# Designing a minibinder against a DUF4136 domain-containing protein

A tyrosine on one of the target's strands is the landmark of this site, a large ring on a surface made mostly of glycine-rich loops and small hydrophobic side chains. The target is a DUF4136 domain-containing protein from Actinomycetes, possibly one domain of it, and the binder has 94 residues. Nothing here is measured; structures and outcomes alike are computed predictions.

Target sequence: MAEYSSPFVAGPGGIMTDDVGVITGELELRTVLAEDGSVRAEVRYEGADEWYALTGGACALKDPEDLSAVHELLVGVLNRPEG

Starting binder: GGLSILEELEEIVEVIREDPERFKELFEELYERHFGRYGEVEVIASSESVRVRFSYRDRGEPPVIPVFIPIKYANPRRDADALYYALLRIKRAQ

Modelled complex:
């Protein structure tokens, strides 16, 4: 089981989560790879305990080593500290 | 000139840390003035968070998109943006 996590700042309008709806601010992304090859992306407020499922943030990997690329692409798209 | 809707929202979010019930009153008042014709809003305020849920008055459909603001992490500029974009989506859905 592998995972990565990175801080990011949500862009204007925030980001959608399955659990609570739109959140915004200084957040943290984690991407988690399950043994069956499925990936889930989760977000939380930086420093908080509770993680929320990022809406649309799931995929399947053929090669577990690709998780880091998925993570870096996703955080790169999500991170908008300047807007 | 007066405050834009976004600027007014920023001022309203600034209240949330001290008085989430006051935030509820101010946001509901703003909603009625500018967006009340498009649907209903429900603000659920507690000591720890505010949730704002939008729904169409005449359709009985699910809320458009809830916006969640934990008071500990409230940020006037960013949360006002999130609220403003949700309001625009309600208006645009007409």
């Amino acid at each position: 089981m592998a995972e990565y996590s990175s801080p990011f700042v949500a862009g204007p309008g925030g980001i959608m989560t399955d659990d609570v709806g739109v959140i915004t601010g200084e957040l943290e992304l984690r991407t988690v790879l399950a043994e069956d090859g499925s990936v889930r992306a989760e977000v939380r407020y930086e420093g908080a305990d509770e993680w929320y499922a990022l809406t649309g943030g799931a995929c399947a990997l053929k090669d577990p080593e690709d998780l880091s690329a998925v993570h870096e692409l996703l955080v790169g798209v999500l991170n908008r500290p300047e807007g | 000139g007066g405050l834009s809707i976004l600027e007014e929202l920023e001022e309203i979010v600034e209240v949330i840390r001290e008085d989430p019930e006051r935030f509820k009153e101010l946001f509901e008042e703003l909603y009625e003035r500018h967006f009340g014709r498009y649907g209903e809003v429900e603000v659920i305020a507690s000591s720890e968070s505010v949730r704002v849920r939008f729904s169409y008055r005449d359709r009985g459909e699910p809320p458009v998109i809830p916006v969640f603001i934990p008071i500990k992490y409230a940020n006037p500029r960013r949360d006002a943006d999130a609220l403003y974009y949700a309001l625009l989506r309600i208006k645009r859905a007409q």

At the outset, the binder's third strand runs along a target loop, where binder Pro66 and Phe68 make backbone hydrogen bonds with target Val22. Binder Pro70 and Tyr73 rest against target Tyr45, while the third helix presents Arg78 and Tyr85. Each trial modifies the baseline, the best design so far. Substitutions always refer to the binder.

## Trial 1: D81S and Y85Q

Both positions lie on the third helix, where Asp81 grazes target Pro12 and Gly13 and Tyr85 packs against them. With the two substitutions, predicted affinity holds about steady, and the baseline is unchanged.

Ser81 packs on Pro12 and hydrogen-bonds to its backbone, and binder Ala82 gains a backbone bond to the same proline. Gln85 keeps only the Gly13 contact. New polar interactions may offset the lost ring, though the pair cannot be separated here.

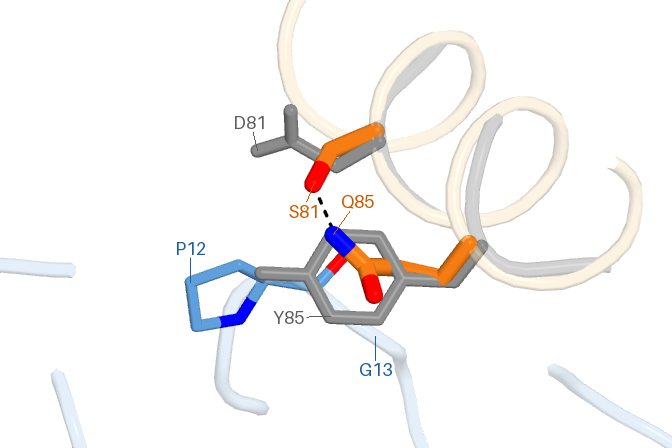
Y85Q and D81S beside target Pro12 and Gly13, with old side chains in gray, new ones in orange and target residues in blue. Here and below, any dashes link polar atoms that lie close in one sampled model; some don't hold up in repeat predictions, and the text doesn't count them.

## Trial 2: R78Y

Arg78, on the third helix, lies against target Thr24 and Gly25. Honestly, the R78Y mutant looks like a large improvement in the predictions, and it becomes the baseline.

Tyr78 packs on target Val9, Gly25 and Glu26 and hydrogen-bonds to Glu26, while binder Ala82 now touches Thr24. Glycine leaves the backbone exposed, and a flat, rigid ring probably covers that patch better than a flexible, charged chain.

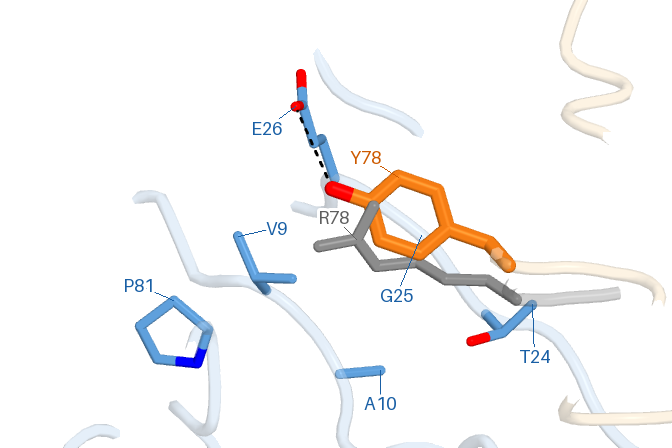
R78Y with target Val9, Thr24, Gly25 and Glu26.

## Trial 3: A82I

In the baseline, Ala82 of the third helix packs on target Thr24 and shares a backbone hydrogen bond with Pro12. With isoleucine there, binding drops sharply, per the model, so alanine stays.

Ile82 reaches target Gly13, Val22 and Thr24, but the bond to Pro12 disappears. The branched side chain likely props the helix away from the loop, and its added contacts do not make up for that.

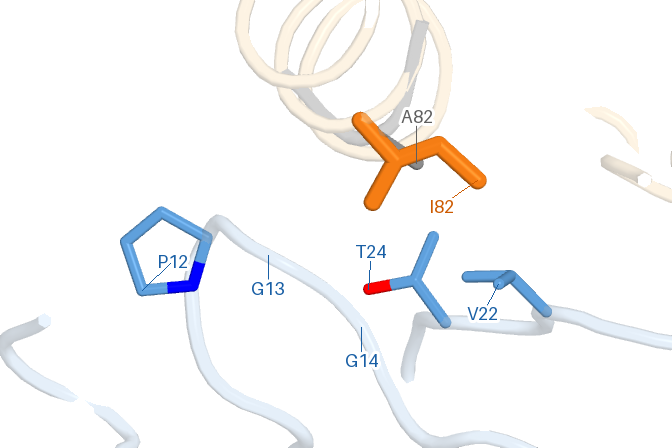
A82I among target Pro12, Gly13, Val22 and Thr24.

## Trial 4: D58L and D81N

Asp58, on the second strand, has no persistent target contact, and Asp81 packs on target Pro12. Through this pair of substitutions, predicted affinity rises, and both enter the baseline.

Leu58 remains off the interface and Asn81 still packs on Pro12, so the contacts offer no explanation. Removing two negative charges could ease the approach to an acidic target, but neither substitution can be credited alone.

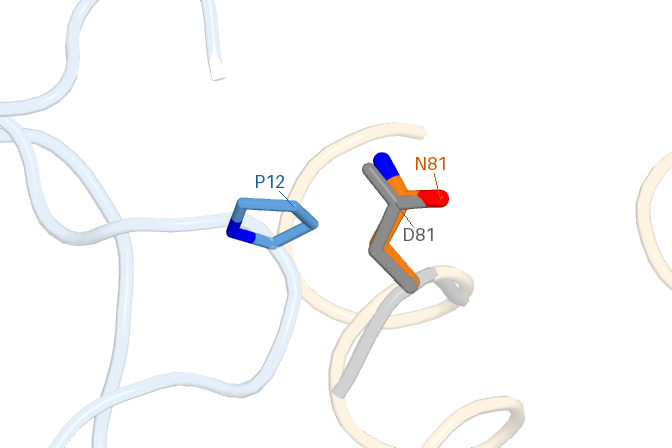
D81N next to target Pro12.

## Trial 5: Y78W

Tyr78 covers target Val9, Gly25 and Glu26 and hydrogen-bonds to the glutamate. The tryptophan mutant looks like a big step backward in predicted binding and is set aside.

Trp78 keeps those packing partners and adds Thr24, but loses the hydrogen bond. That loss need not be the cause, since the larger indole may simply fit poorly between the helix and the target.

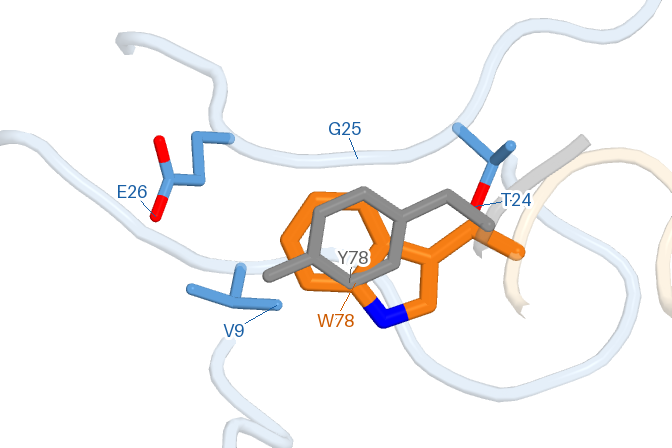
Y78W against target Val9, Thr24, Gly25 and Glu26.

## Trial 6: S49A and P63A

Ser49 on the second strand and Pro63 on the third make no steady contact with the target. When both become alanine, modelled binding strengthens, and the pair is carried forward.

Neither alanine engages the target, so any benefit is presumably indirect. Replacing proline restores a backbone NH and might let the strand settle better, but the serine changes at the same time.

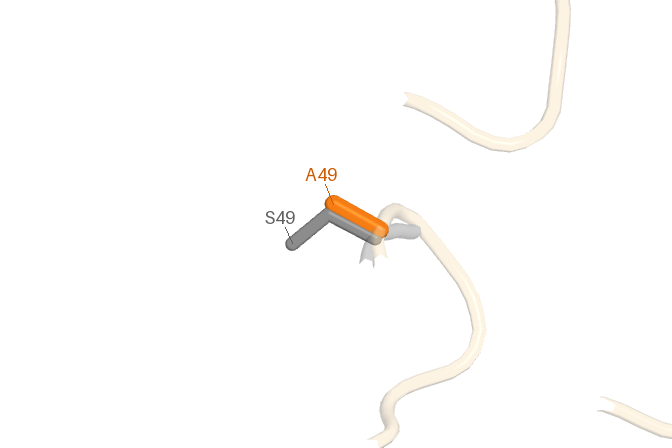
S49A, with no target residue close enough to draw.

## Trial 7: I44K

Ile44 sits on the first strand, with no lasting target contact. Lysine at this position leaves predicted affinity about where it was, and the baseline keeps isoleucine.

Lys44 finds no partner on the target either. Adding positive charge, at least here, appears to offer nothing.

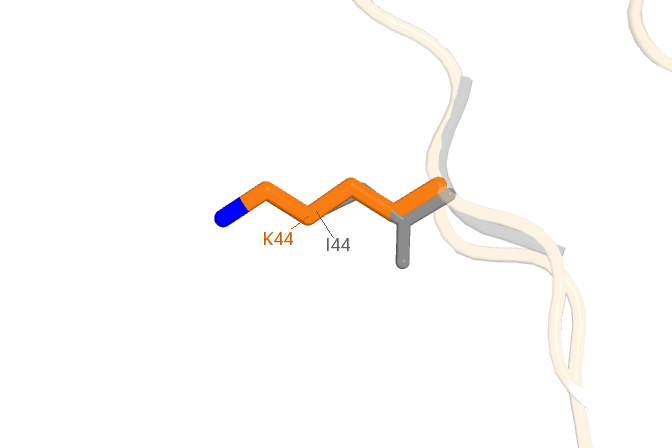
I44K, with no target residue near enough to appear.

## Trial 8: Y73R and Y85W

Tyr73, in a binder loop, packs on target Tyr45 and Ala48, while Tyr85 covers target Pro12 and Gly13. The double mutant looks far worse in the predictions and is not kept.

Arg73 retains Tyr45 and hydrogen-bonds to the backbone of Glu46, but gives up Ala48. Trp85 keeps the old partners, and binder Phe68 gains packing and a hydrogen bond with Tyr45. These new interactions may be poor compensation for the ring at 73, or the indole at 85 may be too bulky.

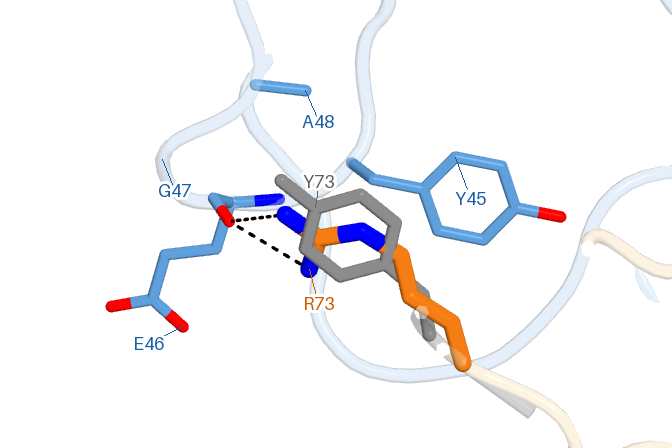
Y73R near target Tyr45, Glu46 and Ala48.

## Trial 9: F68W and Y78L

Phe68, on the third strand, packs on target Val20 and Ile23 and pairs its backbone with Val22. Tyr78 spans target Val9, Gly25 and Glu26. With both replaced, binding falls steeply, per the model, and the baseline stands.

Trp68 preserves the phenylalanine's contacts. Leu78 touches only Thr24 and Gly25, and binder Ala82 loses Thr24. The visible damage is around the helix, suggesting that leucine cannot stand in for a ring, although tryptophan may also contribute.

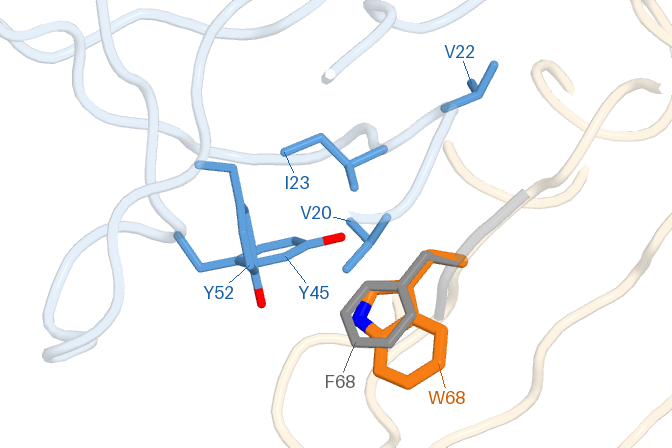
F68W with target Val20, Val22, Ile23, Tyr45 and Tyr52.

## Trial 10: R51E

Arg51, on the second strand, only brushes target Val20. Reversing its charge lowers predicted affinity greatly, so arginine is retained.

Glu51 has no steady target contact, but losing so faint a touch hardly explains the effect. The arginine may supply longer-range attraction to the acidic target, or help organize the binder's own sheet.

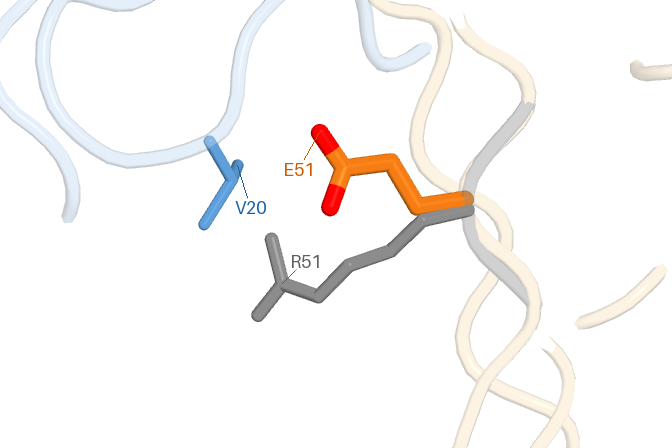
R51E near target Val20.

## Trial 11: R92N

Arg92 lies near the end of the third helix and does not engage the target. Honestly, R92N looks like a wash in the predictions, and it is not adopted.

Asn92 is equally uninvolved. If charge is what matters at position 51, its value seems to depend on location.

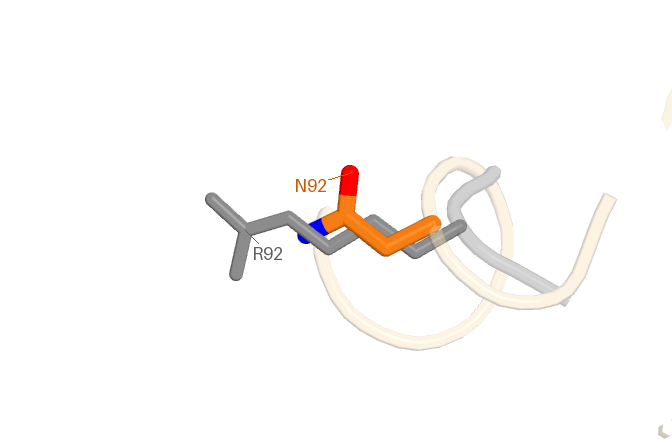
R92N, with no target residue within drawing range.

## Trial 12: I90V

Ile90, also on the third helix, has no regular partner on the target. Trimming it to valine leaves modelled binding essentially level, and the baseline is unchanged.

Val90 likewise stays off the interface, and the helix apparently tolerates losing a methylene group here.

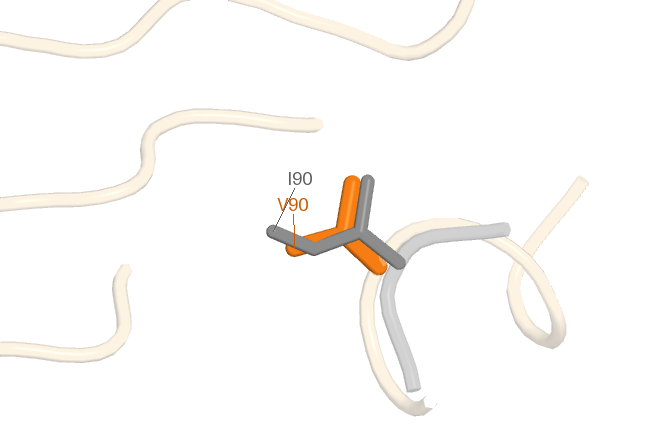
I90V, with no target residue close enough to show.

## Trial 13: E8Q

Glu8 belongs to the first helix and makes no steady target contact. With glutamine in its place, predicted affinity barely moves, so Glu8 stays.

Gln8 makes no contact either. Removing a negative charge is evidently not a general recipe, even against an acidic target.

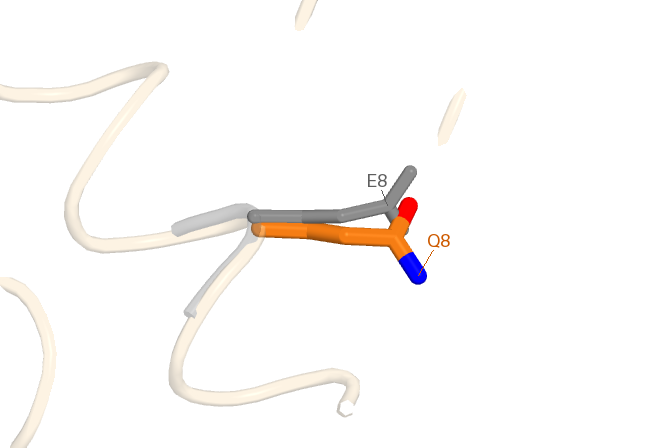
E8Q, with no target residue nearby to draw.

## Trial 14: Y73E

The loop residue Tyr73 rests on target Tyr45 and Ala48. The glutamate mutant looks like a major step backward in predicted binding and is dropped.

Glu73 holds no steady contact, and the binder shifts on the target. A carboxylate is a poor replacement for a ring on this nonpolar patch, and target Glu46 may repel it. Together with trial 8, this suggests that Tyr73 helps anchor the pose.

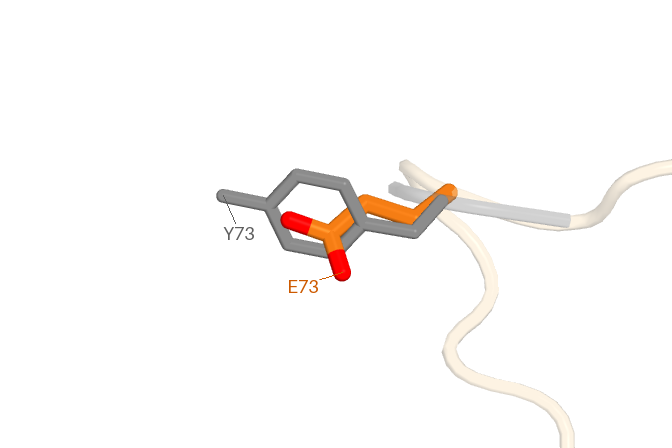
Y73E, with the old binder laid onto the new pose and no target residue close enough to draw.

## Trial 15: R17K and A93S

Neither Arg17 on the first helix nor Ala93 on the third has a lasting target contact. With these substitutions, binding holds about steady, per the model, and neither is carried forward.

Both new residues remain outside the interface. One conserves charge and the other stays small, so there is probably little for the target to sense.

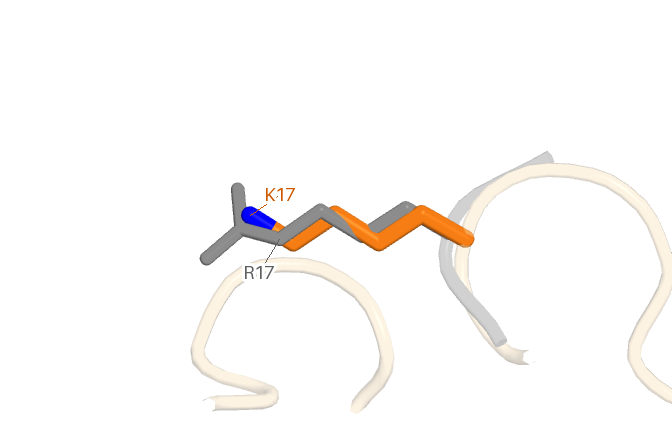
R17K, with no target residue near enough to be shown.

## Trial 16: Y78F

Tyr78 packs on target Val9, Gly25 and Glu26, with a hydrogen bond to Glu26. Removing its hydroxyl leaves predicted affinity about the same, and the baseline keeps tyrosine.

Phe78 preserves the packing without the hydrogen bond. The gain in trial 2 therefore seems to come mainly from the six-membered ring, and tryptophan's trouble more likely reflects its size and shape.

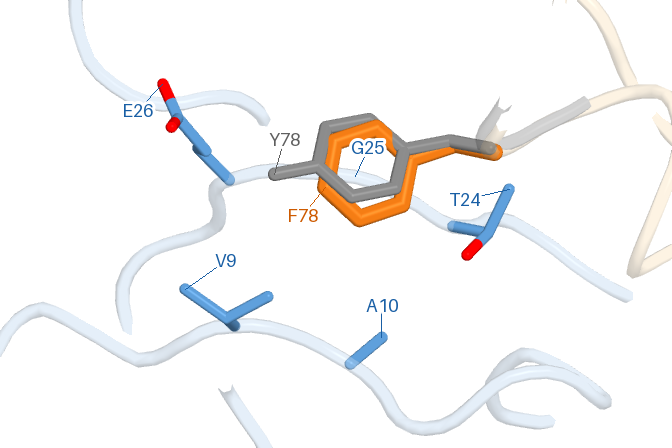
Y78F with target Val9, Thr24, Gly25 and Glu26.

## Trial 17: P66A and F68M

On the third strand, Pro66 packs on target Gly21 and Phe68 on target Val20 and Ile23, and both bond to the Val22 backbone. This mutant looks much weaker in the predictions and is set aside.

The backbone bonds survive, but Ala66 loses Gly21. Met68 keeps the old contacts and also reaches target Tyr52. Two rigid side chains have given way to a smaller and a more flexible one, which may loosen the fit, though either could be responsible.

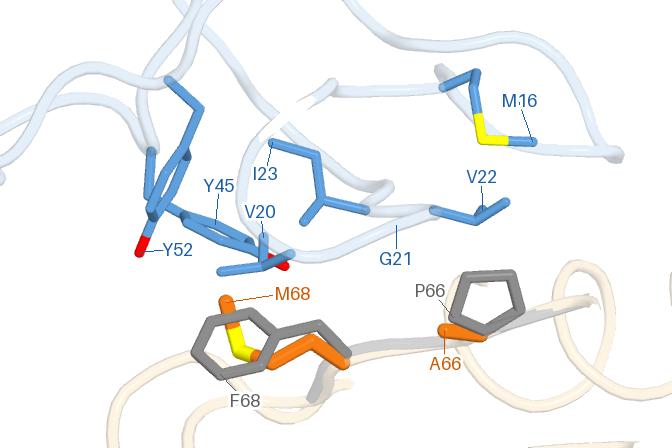
F68M and P66A with target Val20, Gly21, Val22, Ile23 and Tyr52.

## Trial 18: R51N and I65E

Arg51 grazes target Val20, and Ile65, on the third strand, grazes target Val22. With both substituted, modelled binding drops sharply, and the baseline stands.

The faint contacts persist, so they do not explain the result. As in trial 10, the arginine is gone and the sheet becomes more negative, which could be the common cause. Glu65 might also destabilize its strand.

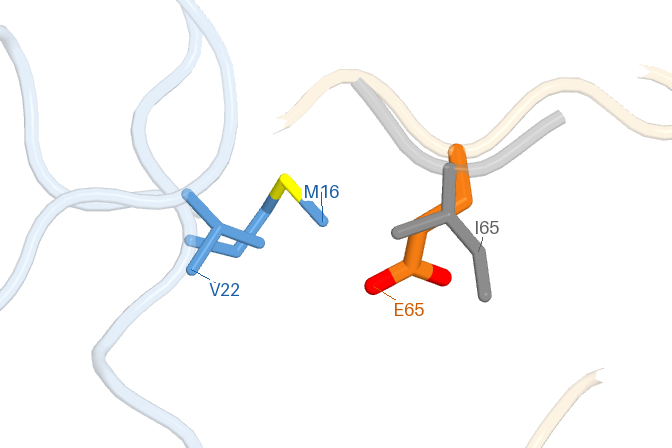
I65E near target Met16 and Val22.

## Trial 19: F68Q and Y78R

Phe68 holds target Val20, Val22 and Ile23, while Tyr78 holds target Val9, Gly25 and Glu26. Replacing both sends predicted affinity far down, and the variant is not kept.

The model cannot place this binder with confidence, so no new contacts can be described. Arg78 undoes the substitution of trial 2, and polar Gln68 probably suits its hydrophobic patch badly, but their shares are unknown.

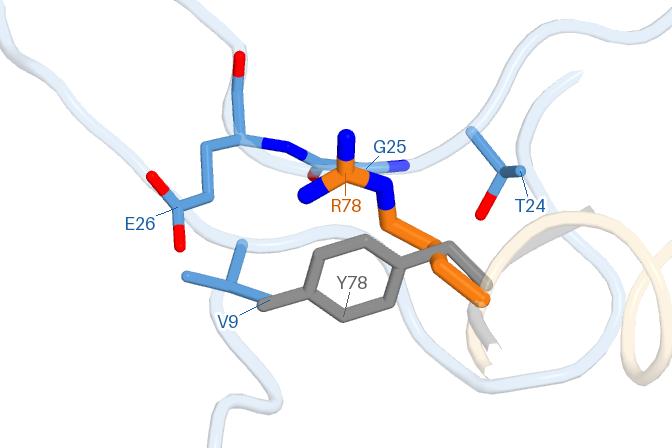
Y78R with target Val9, Thr24, Gly25 and Glu26, the variant laid onto the earlier design's pose.

## The best design

The best design is the baseline from trial 6, carrying S49A, D58L, P63A, R78Y and D81N. It is predicted to bind far better than the starting binder, with a confidently modelled interface.

Its sequence: GGLSILEELEEIVEVIREDPERFKELFEELYERHFGRYGEVEVIASSEAVRVRFSYRLRGEPAVIPVFIPIKYANPRYDANALYYALLRIKRAQ

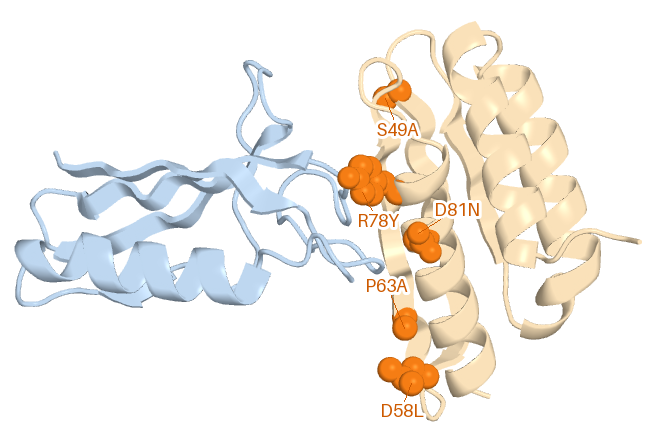
The whole final complex, with the target in pale blue, the binder in pale orange and side chains that differ from the start as orange spheres.

## What this target wants from a binder

The predictions favor flat rings and close backbone contact. The clearest preference is for tyrosine or phenylalanine at binder position 78, over target Val9, Gly25 and Glu26. Binder Tyr73 appears to anchor the patch at target Tyr45 and Ala48, with binder Pro70 alongside. Binder Pro66 and Phe68 pair with target Val22 and cover its neighbors; they are best kept, although neither is tested alone.

Around target Pro12, the predictions favor a small residue at binder position 82, where alanine permits the backbone hydrogen bond. Binder Asn81 and Tyr85 complete that contact, with some apparent room for variation. Binder Arg51 is worth retaining despite its slight contact, and the pairs D58L with D81N and S49A with P63A help for reasons the contacts do not reveal.

The predictions disfavor tryptophan or arginine at binder position 78, isoleucine at 82, and glutamate at 51 or 73. They also caution against judging a substitution by the contacts it adds, since a larger side chain can touch more of this target and still fit it less well.